# Nanobody substitutions at the surface of MsrB

The target was peptide methionine sulfoxide reductase MsrB from Pseudomonadota, an enzyme that repairs oxidized methionine.

Target sequence: MSNKISKTEAEWRAQLTPEQFAICREKGTERAFTGHYHDCHEPGIYRCVCCGKALFDSNTKFDSGSGWPSFWQPVQADNVATAEDRSFFMRRTEVVCADCGAHLGHVFDDGPKPTGLRYCINSASLRLDRTGKVDSPDGA

Starting nanobody: EVQLVESGGGLVQAGGSLRLSCVASGIDVSLYSFAWYRQPPGNERDWVATISRGNTFYADSVKGRFTVSRDNAKNTLYLQMNSLEPEDTATYYCWDERRQIWGQGTLVTVSS

A model of the two together, with the target as the first chain:
């Protein structure tokens, strides 16, 4: 599936810090309890650090105890995409930005109601937009 | 410090209605997700409803009968319960999803 936003590796490296690039473009994982947002309770919209797409609303963020920012639902289902990730004899469901393919983290089925899902997301893939505005609707 | 205080429980006949209130302090109800849970006698707590920003979510067993809402001016959450059935008998709890904080509970008893 092609991304709506596509840039060369050089273009991404120019835009992103080395940590952001390693996480978002090379499928890295930040260490637990080290990311900027694992303990953040401020209201706002978490956007893809690569392309600015609205990904998660702080209203769905919860304290999972995992050491990573955790959400039970994206702002819109189609703003993220999923893929199977088979690493180190584990099966996990990878979560990526639907527009630019940035690696965000993984989703698990051990989350709270109403969805039962836990989106376990790297802080380095997110930027908190405290204005609370979501992108314009499709076709607007 | 966040506190949630439920009220409005009581004894009601089957088919009746009640409105539960949850007064929040130390947190702005308009900015966060909140839920209602219930614990039937001798059972575990079951999820009832969630309100998050402009969206509401309901357990299948209560859809169409219960409505969750908030009054931001009073910093209060509500659960309007209509068409009550004996199986709705439980202690009802308000839940702050972000910080995982419970209220004290309010008992609802539905008689047949």

The site on MsrB consisted mostly of loops: His41 to Pro43, Lys61 to Ser64, Trp72, Gln73 and Pro112 to Pro114. Strands supplied Ile45 and Asp57, and a helix supplied Asn59.

All structures and effects described here came from computation, not from experiments. Each mutant was built on and compared with the baseline, the best design up to that point. Numbering is sequential along each chain and follows no antibody scheme.

## 1. S33D and R98K

Ser33 in CDR1 hydrogen-bonded to the backbone of target Asn59. Arg98 in CDR3 lay against target His41 and bonded to the backbones of His41 and Asp63. Computed binding went down, and the mutant could not be placed reliably. Aspartate may have lacked a hydrogen-bond donor that serine supplied, but either substitution could have been responsible.

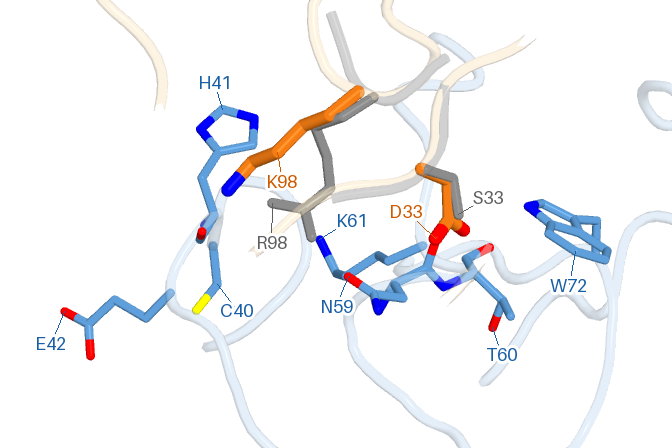
S33D and R98K overlaid on the baseline pose near target His41, Asn59 and Trp72, with old side chains gray, new ones orange and target residues blue. Each close-up shows one of several predicted models, with close polar atoms joined by dashes; the text goes by what most predictions agree on, which may be fewer bonds.

## 2. S52Y and R53K

In CDR2, Ser52 rested on target Trp72, while Arg53 formed a salt bridge with target Asp57 and leaned on Asn59. The modelled interaction got weaker, with no dependable pose. Tyrosine may have crowded the tryptophan, or the shorter lysine may have paired less well with the aspartate.

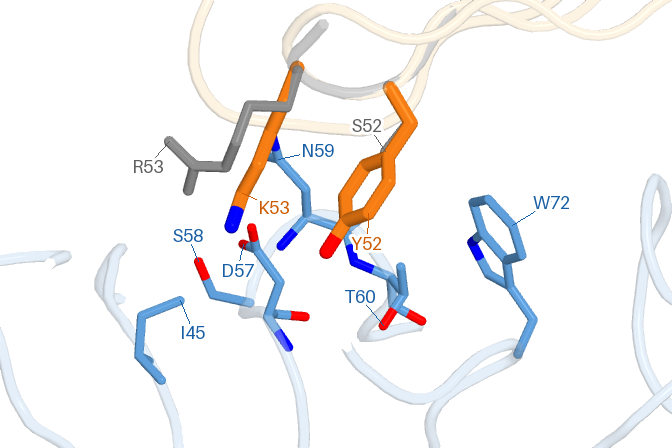
S52Y and R53K overlaid on the baseline pose near target Asp57, Asn59 and Trp72.

## 3. Y32A

Tyr32 in CDR1 only grazed target His41, Pro43 and Asn59. Computed binding went up sharply, and this mutant became the baseline. Ala32 itself made little contact, but neighboring Ser33 gained a backbone-to-backbone hydrogen bond with target Asn59, plus a hydrogen bond and packing with target Trp72. In this sequence context, removing the ring probably let CDR1 settle closer.

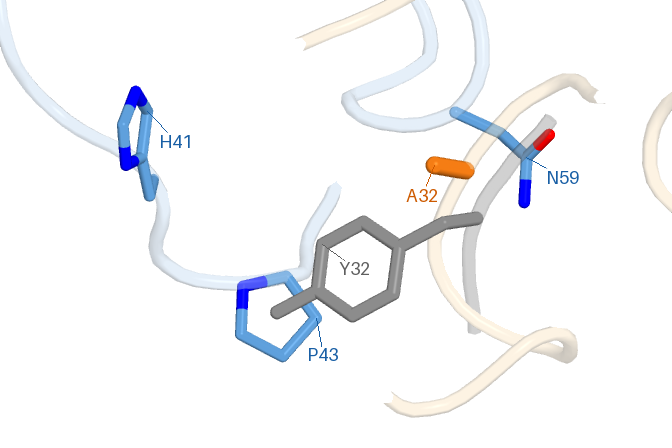
Y32A beside target His41, Pro43 and Asn59.

## 4. R53K

Arg53 paired with target Asp57 and lay against target Asn59 and Asp138. With lysine, the modelled interaction got much weaker, and no reliable pose emerged. Positive charge alone was apparently insufficient: arginine reaches farther, and its flat guanidinium group can both stack and donate several hydrogen bonds.

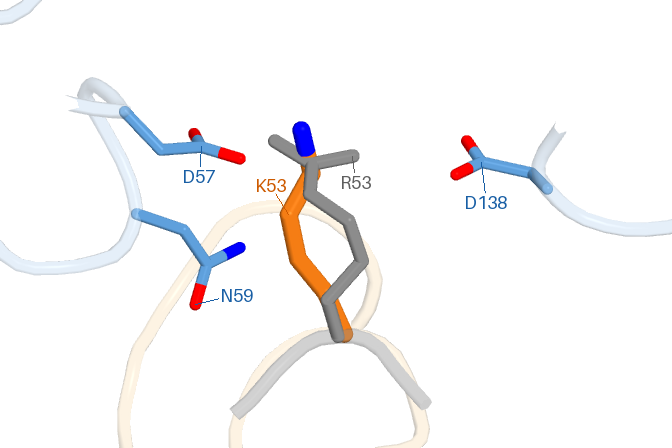
R53K overlaid on the baseline pose near target Asp57, Asn59 and Asp138.

## 5. G54L and E97M

Gly54 in CDR2 had no consistent target contact, and Glu97 in CDR3 sat against target Trp72 and Pro112. Computed binding went up, and both substitutions were carried forward.

Met97 kept the same partners, while Leu54 found no steady one. Binder Thr50 gained packing with target Trp72 and the Arg53 backbone bonded to target Asn59, although Ser33 lost its bond to Trp72. A nonpolar methionine plausibly suited the two rings better than a carboxylate, but a change in CDR2 shape from Leu54 could also have contributed.

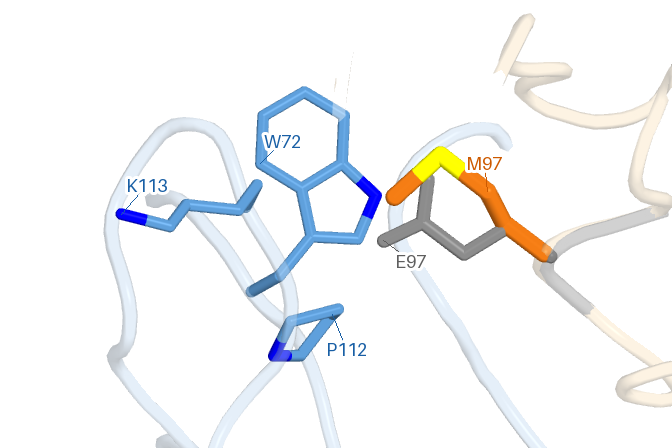
E97M beside target Trp72, Pro112 and Lys113.

## 6. T50K

Thr50 in CDR2 nestled against target Trp72 and Pro114. Lysine sent computed binding steeply down and left the pose uncertain. A long, charged side chain probably fitted poorly against these rings, particularly with target Lys113 nearby.

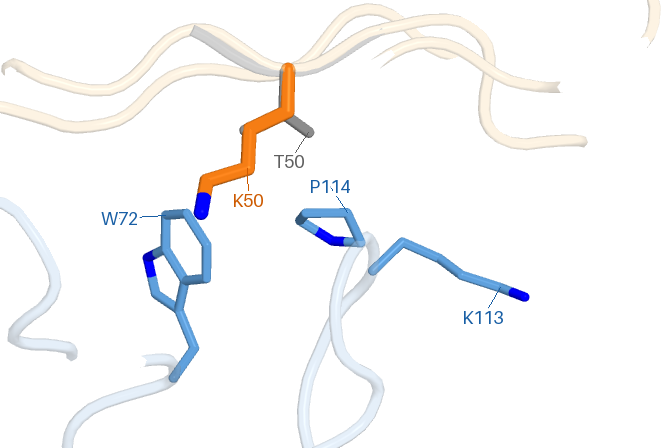
T50K overlaid on the baseline pose near target Trp72, Lys113 and Pro114.

## 7. R99H and Q100Y

In CDR3, Arg99 hydrogen-bonded to target His41, and Gln100 to the backbone of target Asp63. The modelled interaction became far weaker, and the complex had no trustworthy arrangement. Stiffer rings may have failed to reproduce the bonds made by flexible polar side chains, though the two effects were not separated.

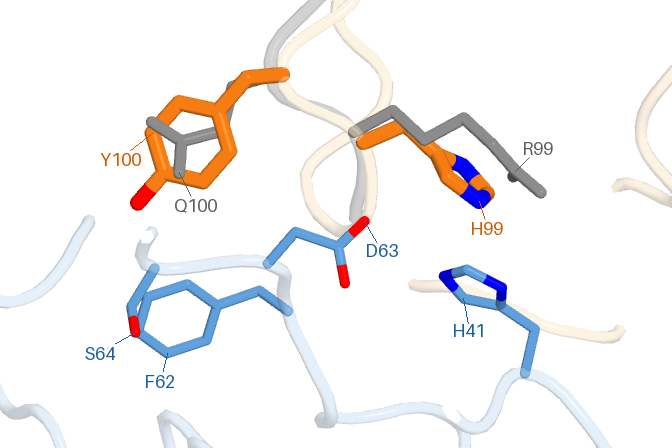
R99H and Q100Y beside target His41, Phe62, Asp63 and Ser64.

## 8. M97L

Binder Met97 packed against target Trp72 and Pro112. Computed binding dropped a long way with leucine, and no pose was dependable. Since both residues are hydrophobic, shape probably mattered: slender, flexible methionine may have fitted where branched leucine could not.

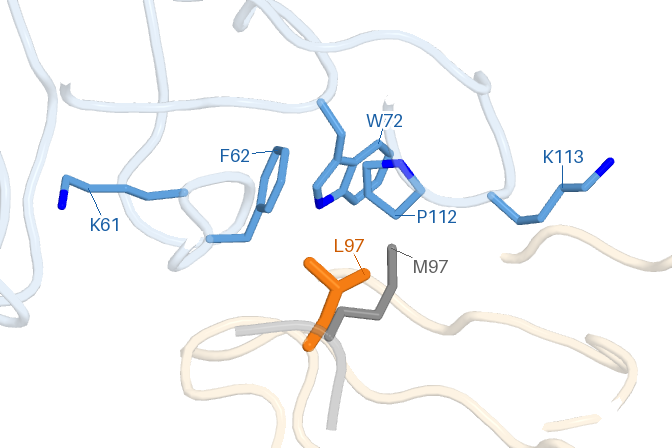
M97L beside target Phe62, Trp72 and Pro112.

## 9. S33G and R53P

Ser33 hydrogen-bonded to target Asn59 through backbone and side chain, and touched target Trp72. Arg53 engaged target Asp57 and Asn59. The modelled interaction got much weaker.

Gly33 merely brushed Asn59, and Pro53 kept only the packing against it, without the salt bridge. The backbones of binder Ser30 and Ala32 also lost bonds to Asn59, and Thr50 left Trp72. Dismantling this polar network was the likely cause.

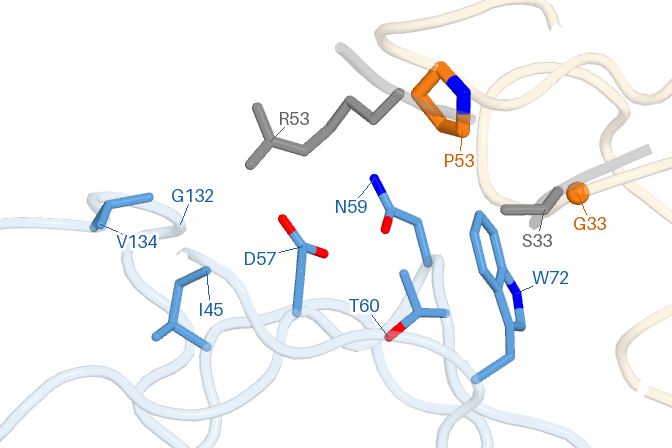
S33G and R53P beside target Asp57, Asn59 and Trp72.

## 10. S33H and R99Y

Ser33 contacted target Asn59 and Trp72, and Arg99 bonded to target His41. Computed binding went far down, with no reliable placement of the mutant. Histidine may have been too bulky for the serine's space, but Tyr99 could have shared the blame.

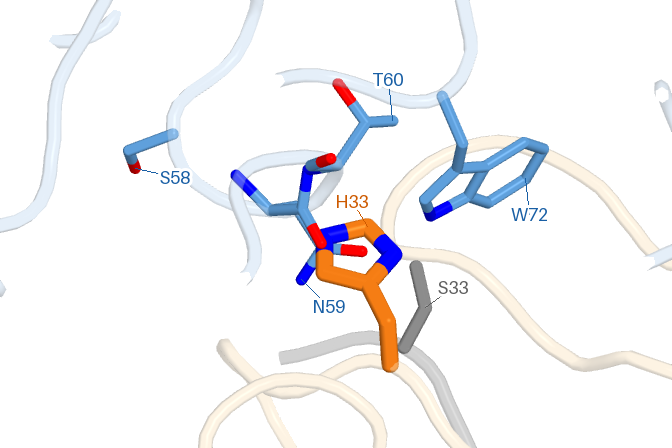
S33H overlaid on the baseline pose near target Asn59, Thr60 and Trp72.

## 11. S33T

This substitution added a methyl group to Ser33, which bonded to target Asn59 and rested on Trp72. The result was a much weaker modelled interaction.

Thr33 kept the side-chain bonds and packing but lost the backbone-to-backbone bond with Asn59. Binder Leu31 took over from Ser30 in bonding to Asn59, and Thr50 lost contact with Trp72. The methyl probably displaced CDR1, suggesting little spare room here.

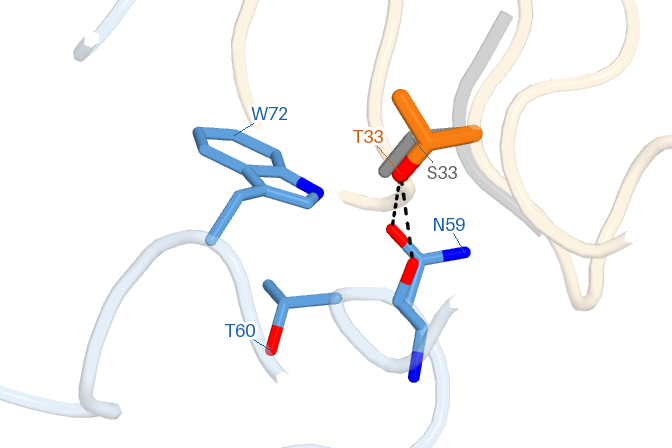
S33T beside target Asn59, Thr60 and Trp72.

## 12. A32Y and R98G

The Ala32 backbone bonded to target Asn59. Arg98 lay on target His41 and bonded to the backbones of target His41, Ser58 and Asp63. Computed binding went up, and both substitutions entered the baseline.

The restored Tyr32 now hydrogen-bonded to the His41 backbone, while Gly98 kept the backbone bond with Asp63. Binder Ser30 and Ser33 lost their backbone bonds to Asn59, and Ser33 left Trp72. Removing the arginine may have freed room for tyrosine beside His41, which would explain why the ring had been unhelpful alongside Arg98.

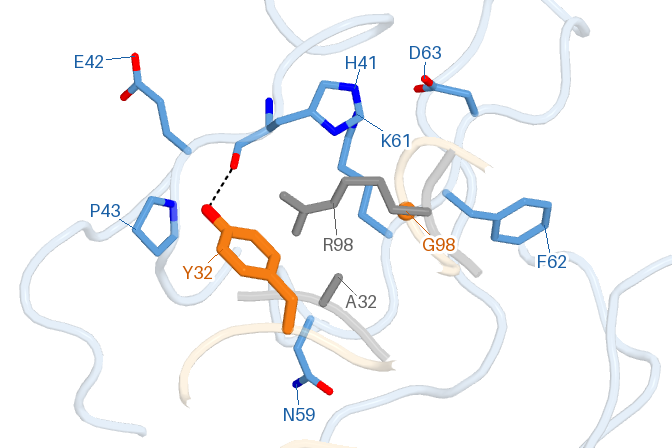
A32Y and R98G beside target His41, Asn59 and Asp63.

## 13. R99K

Arg99 now rested against target His41. Computed binding was essentially unchanged, and the baseline was retained. Lys99 made the same contact, suggesting that either long, positively charged side chain could serve.

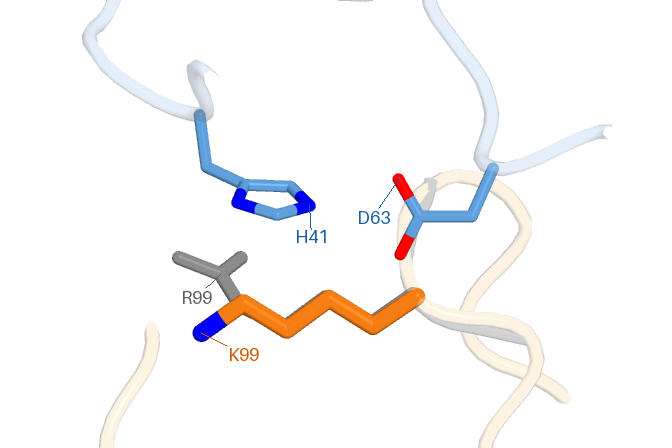
R99K beside target His41 and Asp63.

## 14. R53Y and R99T

Arg53 held the salt bridge to target Asp57 and contacted Asn59, while Arg99 touched target His41. The modelled interaction weakened greatly. Tyr53 packed against Asp57 and Asn59 and hydrogen-bonded to Asp57, whereas Thr99 scarcely reached target His41 and Asp63. A neutral hydrogen bond was probably a poor replacement for the ion pair, though shortening residue 99 may also have hurt.

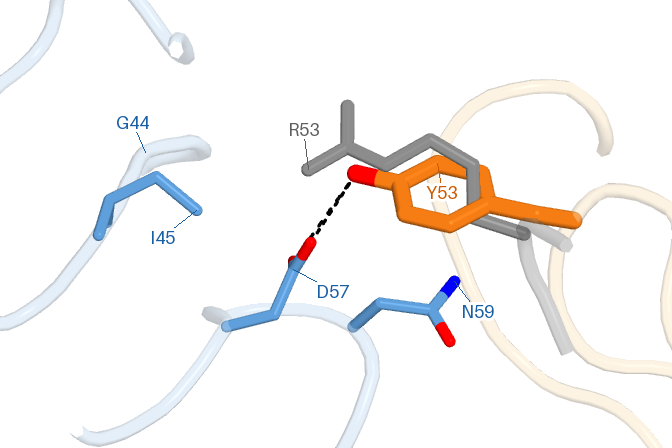
R53Y beside target Ile45, Asp57 and Asn59.

## 15. M97F and R99T

Met97 lay against target Trp72 and Pro112, and Arg99 against target His41. Computed binding went down sharply. Phe97 kept both partners, but Thr99 had no lasting contact, and the Arg53 backbone lost its bond to target Asn59. The rigid ring may have shifted the binder. Alternatively, R99T, shared with mutant 14, may have driven both losses.

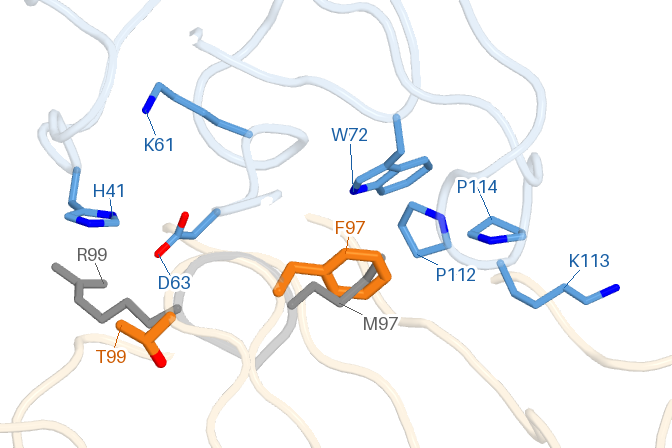
M97F and R99T beside target His41, Trp72 and Pro112.

## 16. G98R and R99K

Gly98 made a backbone bond with target Asp63, and Arg99 leaned on target His41. The modelled interaction got weaker. Arg98 kept the Asp63 bond, and both new side chains touched His41, so the contacts did not explain the decline. Because R99K alone had been neutral, Arg98 was the likely cause, perhaps through competition with binder Tyr32.

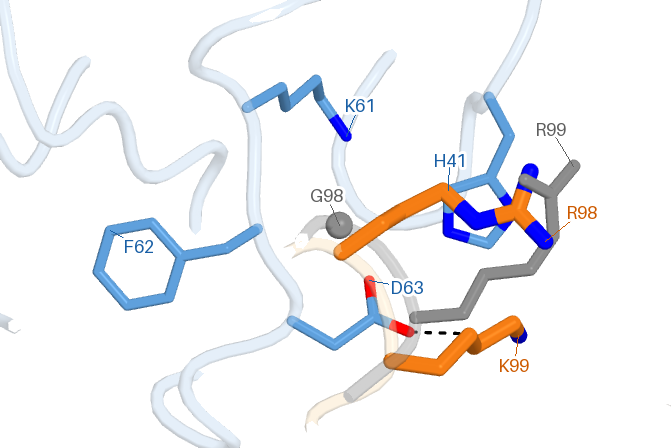
G98R and R99K beside target His41, Lys61, Phe62 and Asp63.

## The final design and what the predictions favor

Mutant 12 was the best design, with a far stronger modelled interaction than the starting nanobody and a confidently predicted interface. Its net substitutions were G54L, E97M and R98G.

Final sequence: EVQLVESGGGLVQAGGSLRLSCVASGIDVSLYSFAWYRQPPGNERDWVATISRLNTFYADSVKGRFTVSRDNAKNTLYLQMNSLEPEDTATYYCWDMGRQIWGQGTLVTVSS

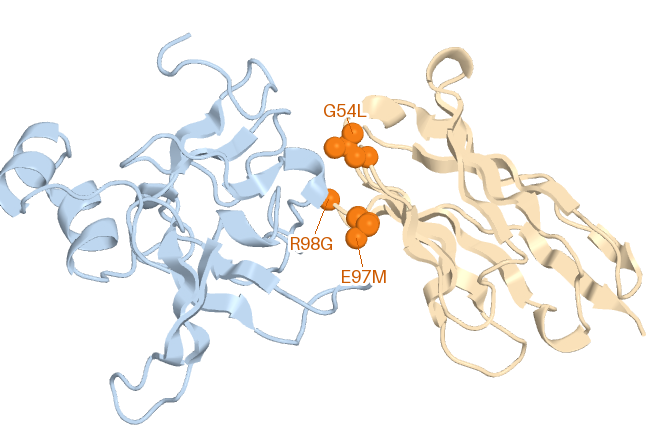
The final complex, with MsrB pale blue, the nanobody pale orange and side chains that differ from the start as orange spheres.

At target Asp57 and Asn59, the predictions favor arginine at binder position 53 and a small hydrogen-bonding serine at 33. The patch formed by target Trp72 and Pro112 to Pro114 is best covered by uncharged binder residues: framework Trp47, Thr50, Ser52, Phe57 and a flexible Met97, which was introduced together with Leu54. Near target His41 and Asp63, the preferred arrangement pairs binder Tyr32 with Gly98, alongside a long basic residue at 99 and hydrogen-bonding Gln100.

The predictions argue against lysine at 50, against combining Tyr32 with Arg98, and against assuming that similar residues are interchangeable: S33T, R53K and M97L each lowered computed binding sharply on their own.